# Mutating a minibinder against a Gemmatimonas lipocalin-like domain-containing protein

Target sequence: MTGSFIACGNDSPTESDGLSGTYIATTLRITPTGQASIDALAQGGSMTVVINDNRSTGGSLTLPAVVTGGAALTASLAGTAVQTGGTIRFQHSADTFVRDLTFTVGAGVLTVTDQAAGSARFTIRLSRQ

Starting binder: NITFSADMSEEEYKEALEKFAKLMEERLKKGLGPFFGLFLFFYDYFKKQLKRRLREKRKKRKQ

The two are predicted to dock like this:
Amino acid sequence: MTGSFIACGNDSPTESDGLSGTYIATTLRITPTGQASIDALAQGGSMTVVINDNRSTGGSLTLPAVVTGGAALTASLAGTAVQTGGTIRFQHSADTFVRDLTFTVGAGVLTVTDQAAGSARFTIRLSRQ
Amino acid sequence: NITFSADMSEEEYKEALEKFAKLMEERLKKGLGPFFGLFLFFYDYFKKQLKRRLREKRKKRKQ
């Protein structure tokens, strides 16, 4: 028998308990300084991030040569996600621009809008599957 | 595909960076220059990571 107090009108959690999941990039746009943006997904790139309950991460980033200008790049996103309020950052041993970005947490999405990292700006939408 | 990470040896990292730049040179010969800005971003990014690793190694040797 619950003697539990029902606190109707309780505030929604300020953080989602549902950060965990598999996120796939539905937007991945890269804008080099002074140049037109490039739609990396349209060019065949991909980005998948898995966030586990303990905030370990997995997934991968794949960018074809047409995007990189050199060789096709692959990187593991295995590491850790660190949340600070409504934002999240990723830490992993692979050398990727993803580590330099701060994502805004939304309902089932992680977003970066035109955020500078080095000589490029990034617009990314990671959608939970 | 080329991978860049801290798990690679310095020699492997240098070789990967040289291959990345060589493939860009081949693309330029074919007139595929529209990729130059993204190449510069990635090349400079990886070069910075290599420099950081070499600087950290020098600090460890002096301890």

All structures and binding outcomes here are computed predictions, and none has been measured in an experiment.

## Round 1: threonine 3 to valine, aspartate 44 to glutamate, tyrosine 45 to phenylalanine

The binder's Thr3, in its strand, hydrogen-bonds to the backbone of target Thr74. In its second helix, Asp44 has no steady partner, while Tyr45 lies against target Asp95 and Thr96 and hydrogen-bonds to Arg99 and the Thr96 backbone. What happens when all three change?

The design is predicted to bind far worse than the start and cannot be placed reliably on the target. Losing two hydrogen-bonding hydroxyls may be responsible, though this round cannot separate the mutations.

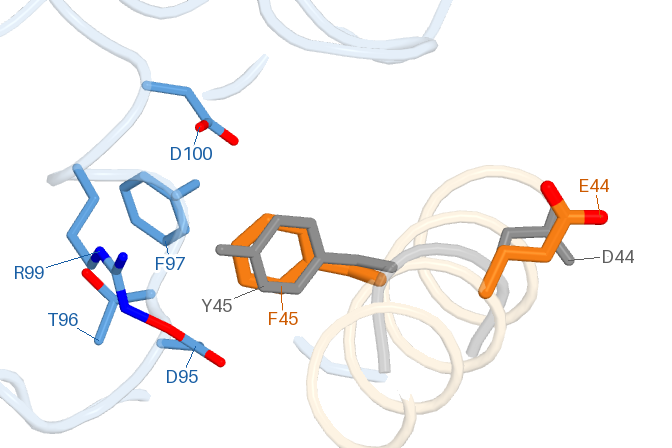
Tyrosine 45 to phenylalanine and aspartate 44 to glutamate near target Asp95, Thr96 and Arg99, with old side chains gray, new ones orange and target residues blue. The close-ups each come from a single predicted structure, whose polar contacts are dashed; only those that persist from model to model count as bonds in the text.

## Round 2: phenylalanine 39 to methionine

Phe39, in the binder's second helix, rests on target Gly69 and shares a backbone hydrogen bond with Thr68. How does a flexible side chain fare here?

Predicted binding is worse, and the binder's position becomes uncertain. In this starting design, a flat ring may cover the glycine loop better.

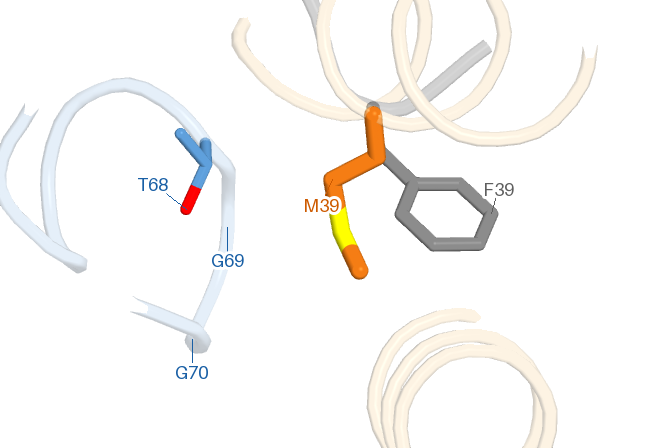
Phenylalanine 39 to methionine beside target Thr68, Gly69 and Gly70.

## Round 3: tyrosine 45 to phenylalanine

What if the only mutation is at binder Tyr45, the hydrogen-bonding partner of target Thr96 and Arg99?

The binder is predicted to bind far worse, with no dependable placement. Only the hydroxyl is removed, so the starting arrangement seems to rely on it. This could also account for round 1.

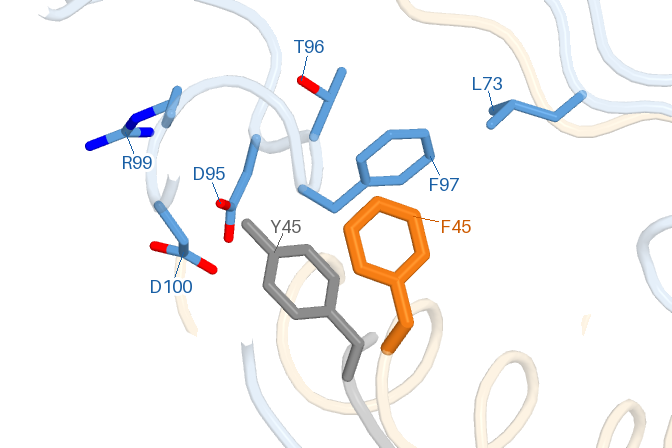
Tyrosine 45 to phenylalanine near target Asp95, Thr96 and Arg99.

## Round 4: glutamine 49 to glutamate

One helical turn further on, binder Gln49 touches target Asp95. What does a negative charge do here?

It leaves the design predicted to bind far worse. No trustworthy complex emerges, but repulsion from Asp95, with no added positive charge to offset it, is a plausible cause.

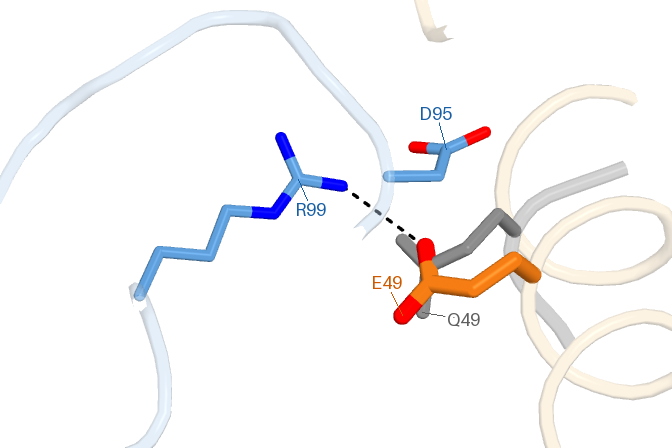
Glutamine 49 to glutamate near target Asp95 and Arg99.

## Round 5: phenylalanine 42 to methionine

Phe42 reaches from the binder's second helix into a largely nonpolar patch of target Leu63, Thr68, Leu73 and Phe97. How does methionine compare?

Far worse binding is predicted, and the model cannot settle on a placement. Methionine is also hydrophobic, so the patch probably needs the ring's bulk and rigidity.

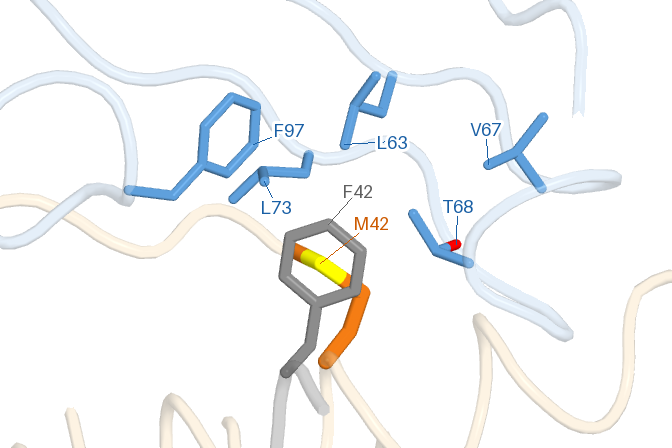
Phenylalanine 42 to methionine among target Leu63, Thr68, Leu73 and Phe97.

## Round 6: phenylalanine 20 to tyrosine

In the binder's first helix, Phe20 covers target Thr68, Gly70, Ala71 and Leu73. What comes of adding a hydroxyl?

This variant is predicted to bind worse, and its docking is unclear. The hydroxyl may be crowded, or buried without a partner.

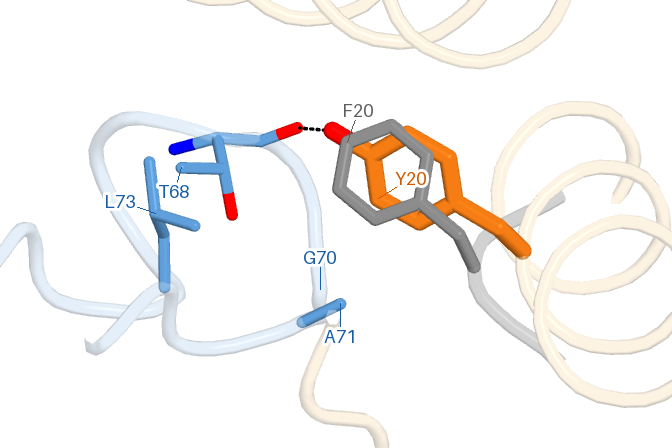
Phenylalanine 20 to tyrosine beside target Thr68, Gly70, Ala71 and Leu73.

## Round 7: leucine 38 to tyrosine, phenylalanine 39 to methionine, lysine 48 to arginine

Along the binder's second helix, Leu38 nestles among target Ile30, Pro32, Ile38 and Val67, Phe39 meets Thr68 and Gly69, and Lys48 has no lasting contact. How does this trio fare?

It is predicted to bind far worse, without a reliable complex to inspect. Met39 is already unfavorable alone and tyrosine may suit the nonpolar site poorly, but the blame cannot be divided. The starting design remains the running best.

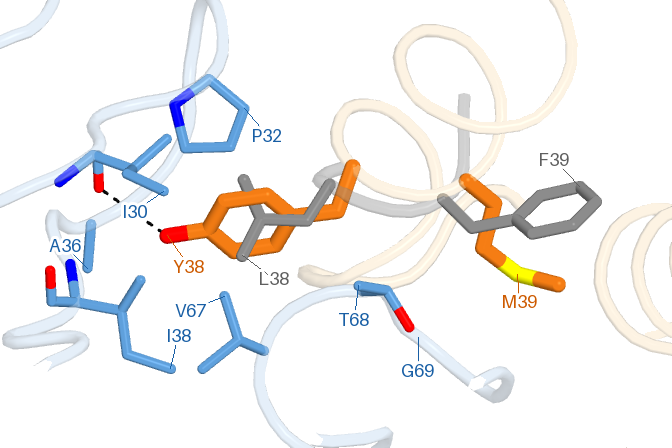
Leucine 38 to tyrosine and phenylalanine 39 to methionine near target Ile30, Pro32, Ile38 and Gly69.

## Round 8: tyrosine 45 to phenylalanine, lysine 48 to arginine, glutamine 49 to glutamate

Binder Tyr45 and Gln49 both touch target Asp95, with Tyr45 also bonding to Thr96 and Arg99, while Lys48 is unengaged. What happens when these neighbors change together?

The combination is predicted to bind better, and all three mutations enter the running best. Phe45 lies against target Thr96 and Phe97, Arg48 forms salt bridges with Asp95 and Asp100, and Glu49 hydrogen-bonds to the Asp95 backbone. The binder also shifts: its Phe4 now pairs with the backbone of target Ala72 and Thr74, while Ile2 and Thr3 lose their bonds to Thr74.

Phe45 and Glu49 are each unfavorable alone, so context matters. Arg48 plausibly offsets the added negative charge and supplies a new anchor, though it is never tested by itself.

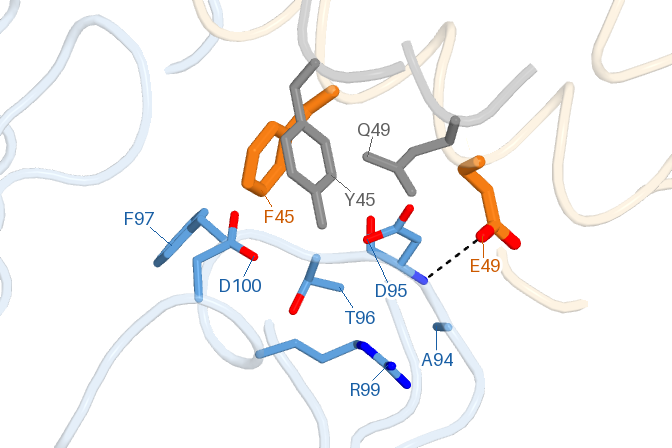
Tyrosine 45 to phenylalanine and glutamine 49 to glutamate near target Asp95, Thr96, Phe97 and Asp100.

## Round 9: phenylalanine 20 to tyrosine, arginine 27 to asparagine, glutamate 49 to tyrosine

Binder Phe20 now covers target Gly69, Gly70 and Ala71. Arg27, in the same helix, hydrogen-bonds to the Gly69 backbone, and Glu49 to that of Asp95. What follows from replacing all three?

The design is predicted to bind far worse than the running best, and its placement is unresolved. Asparagine may be too short to reach Gly69, but either tyrosine could also contribute.

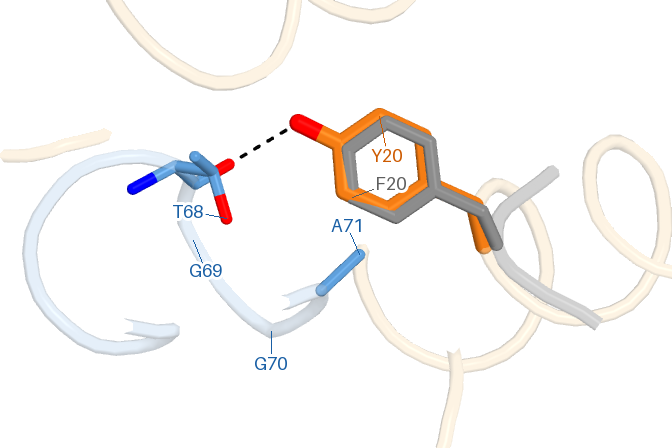
Phenylalanine 20 to tyrosine beside target Gly69, Gly70 and Ala71.

## Round 10: threonine 3 to histidine, phenylalanine 4 to leucine, leucine 38 to methionine

In the binder's strand, Thr3 grazes target Ala72, while Phe4 contacts Ala71 and Leu73 and pairs with Ala72 and Thr74. Binder Leu38 touches target Pro32, Ile38 and Val67. How do these swaps affect binding?

Predicted binding is far worse, with no credible docking. A smaller side chain at position 4 might loosen the strand pairing, although no mutation is isolated here.

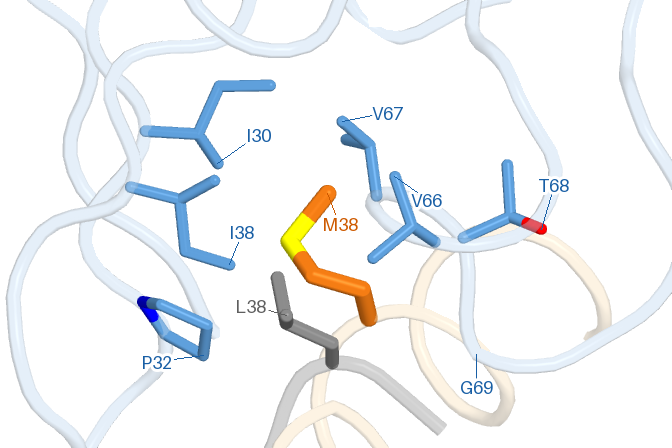
Leucine 38 to methionine near target Pro32, Ile38 and Val67.

## Round 11: asparagine 1 to glutamine, phenylalanine 39 to methionine, aspartate 44 to glutamate

Neither Asn1, at the binder's tip, nor its Asp44 holds a steady contact, and Phe39 rests on target Gly69. What do three conservative mutations do?

Together they are predicted to bind better and pass into the running best. Gln1 brushes target Ala65, Met39 keeps the Gly69 contact, and Glu44 still has no stable partner. Binder Phe42 also picks up target Val67.

These small differences do not clearly explain the gain. Glutamate generally favors helices more than aspartate does, and the shifted binder may accommodate Met39 better than in round 2.

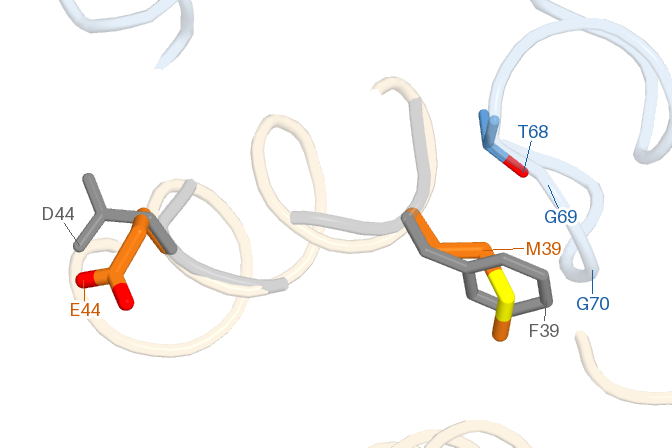
Phenylalanine 39 to methionine and aspartate 44 to glutamate, shown with target Thr68, Gly69 and Gly70.

## Round 12: glutamine 1 to leucine, phenylalanine 45 to tyrosine, glutamate 49 to tyrosine

Binder Gln1 skims target Ala65, Phe45 touches Thr96, Phe97 and Asp100, and Glu49 bonds to the Asp95 backbone. How do a leucine and two tyrosines compare?

They are predicted to bind far worse. Leu1 has no steady contact, Tyr45 adds a hydrogen bond to target Asp100, and Tyr49 leans on Ala94 and Asp95 without the backbone bond. Binder Phe42 loses target Ile30, and binder Arg52 comes close to the like-charged target Arg99. Removing Glu49 may upset the local charge balance, though the other mutations could share the blame.

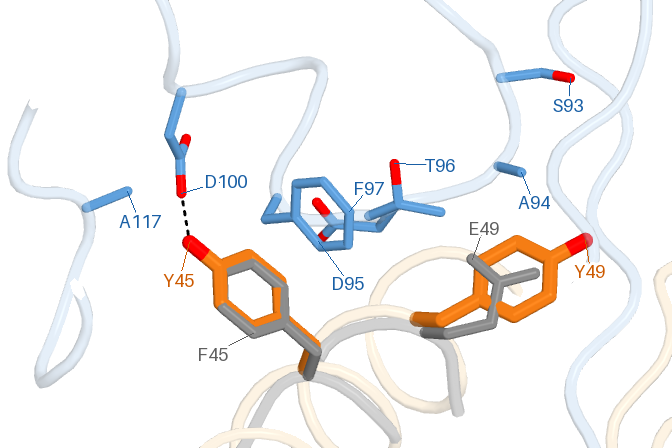
Phenylalanine 45 to tyrosine and glutamate 49 to tyrosine near target Ala94, Asp95, Phe97 and Asp100.

## Round 13: methionine 39 to threonine

Binder Met39 lies over target Gly69. What does a short polar residue do there?

The mutant is predicted to bind worse, even though Thr39 hydrogen-bonds to the Gly69 backbone. That bond probably fails to repay the lost nonpolar cover, and branched threonine is also less suited to a helix.

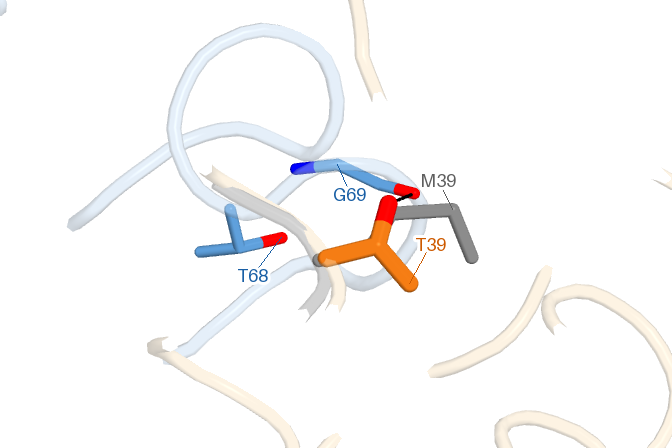
Methionine 39 to threonine beside target Thr68 and Gly69.

## Round 14: phenylalanine 45 to leucine

The ring of binder Phe45 meets target Thr96, Phe97 and Asp100. What happens with a smaller nonpolar side chain?

Better binding is predicted, and Leu45 joins the running best. It keeps Thr96 and Phe97 but no longer touches Asp100. With binder Arg48 now pairing with that aspartate, leucine may leave more room for the salt bridge, and the starting hydroxyl appears dispensable.

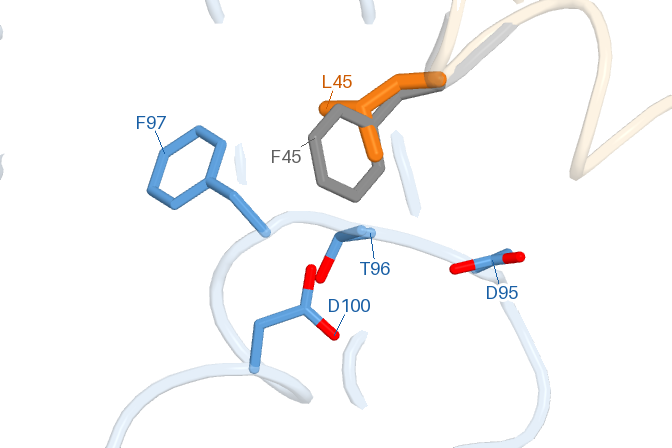
Phenylalanine 45 to leucine near target Thr96, Phe97 and Asp100.

## Round 15: leucine 38 to tyrosine

Binder Leu38 sits against target Ile30, Pro32 and Ile38. How does a larger, more polar residue fare on its own?

It is predicted to bind worse. Tyr38 hydrogen-bonds to the backbone of target Ile30, Ala36 and Ile38 and touches Pro32, Gln35 and Ile38. Binder Phe41 gains target Ser119, while Phe20 loses Gly69 and Phe42 loses Ile30. The new bonds may not repay the cost of burying a bulky polar group.

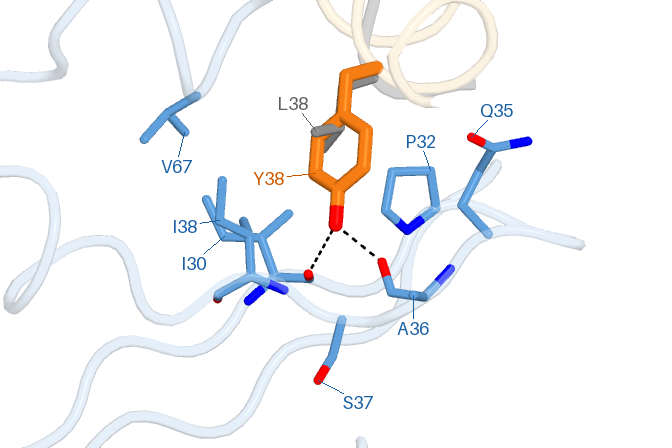
Leucine 38 to tyrosine among target Ile30, Pro32, Gln35, Ala36 and Ile38.

## Round 16: leucine 38 to methionine

What if binder Leu38, against the same target Ile30, Pro32 and Ile38, becomes methionine instead?

Predicted binding is about the same, and the running best keeps leucine. Met38 retains those partners and adds target Thr68, suggesting that the site accepts nonpolar chains of similar size. Binder Phe20 and Phe42 lose the same contacts as in round 15, so those losses alone are unlikely to explain tyrosine's result.

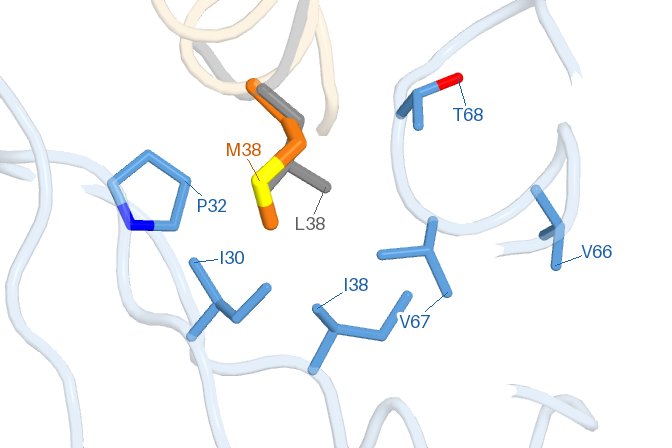
Leucine 38 to methionine among target Ile30, Pro32, Ile38 and Thr68.

## Round 17: phenylalanine 46 to glutamine

Phe46, in the binder's second helix, presses against target Leu73. What does an amide do in its place?

The design is predicted to bind far worse. Gln46 only just reaches Leu73, and binder Phe20 and Phe42 again lose target Gly69 and Ile30. Glutamine probably leaves the hydrophobic leucine poorly covered.

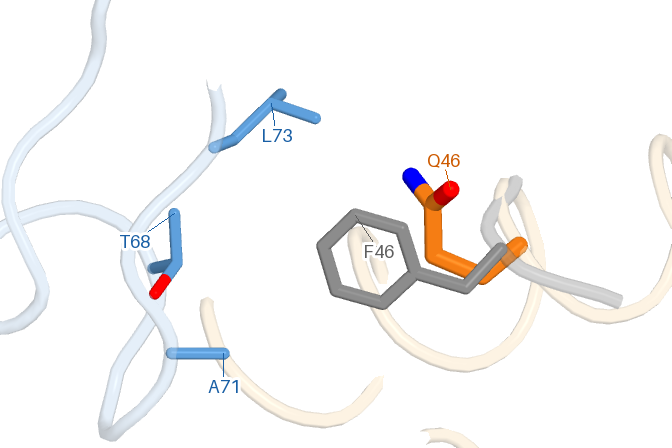
Phenylalanine 46 to glutamine near target Leu73.

## What does this target want from a binder?

The overall best is the round 14 design, which is confidently placed and predicted to bind far better than the start. It carries Gln1, Met39, Glu44, Leu45, Arg48 and Glu49.

Final binder: QITFSADMSEEEYKEALEKFAKLMEERLKKGLGPFFGLMLFFYELFKRELKRRLREKRKKRKQ

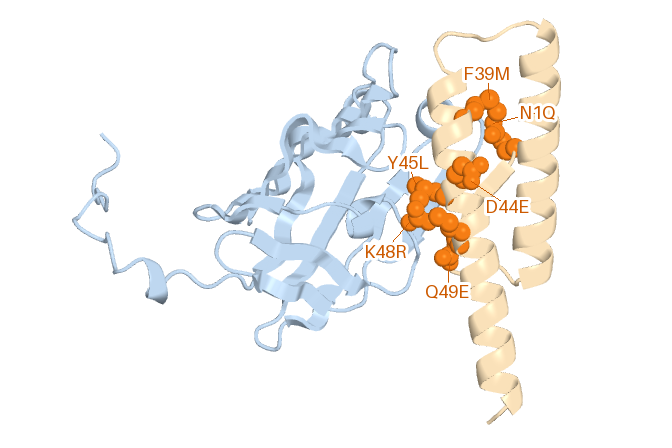
The whole final complex, with the target pale blue, the binder pale orange and side chains that differ from the start as orange spheres.

The predictions favor a nonpolar face on the binder's second helix. Phe42 fills the patch around target Leu63, Val67 and Phe97, and Phe46 covers Leu73. Phe41, never mutated, meets target Phe97, Ala120 and Phe122. Position 38 suits leucine or methionine, and position 45 suits leucine once Arg48 and Glu49 are present.

Around this core, the favored design pairs its strand with the backbone of target Ala72 and Thr74, and holds the Gly69 loop with Phe20, Arg27 and Met39. At the acidic edge, binder Arg48 bridges target Asp95 and Asp100 while Glu49 bonds to the Asp95 backbone.

The predictions disfavor methionine at binder position 42, glutamine at 46, threonine at 39, tyrosine at 20 or 38, and Phe45 or Glu49 introduced alone. Extra hydrogen bonds do not make up for poorer nonpolar fit in these models, and a mutation that is unfavorable alone can still belong in a favorable combination.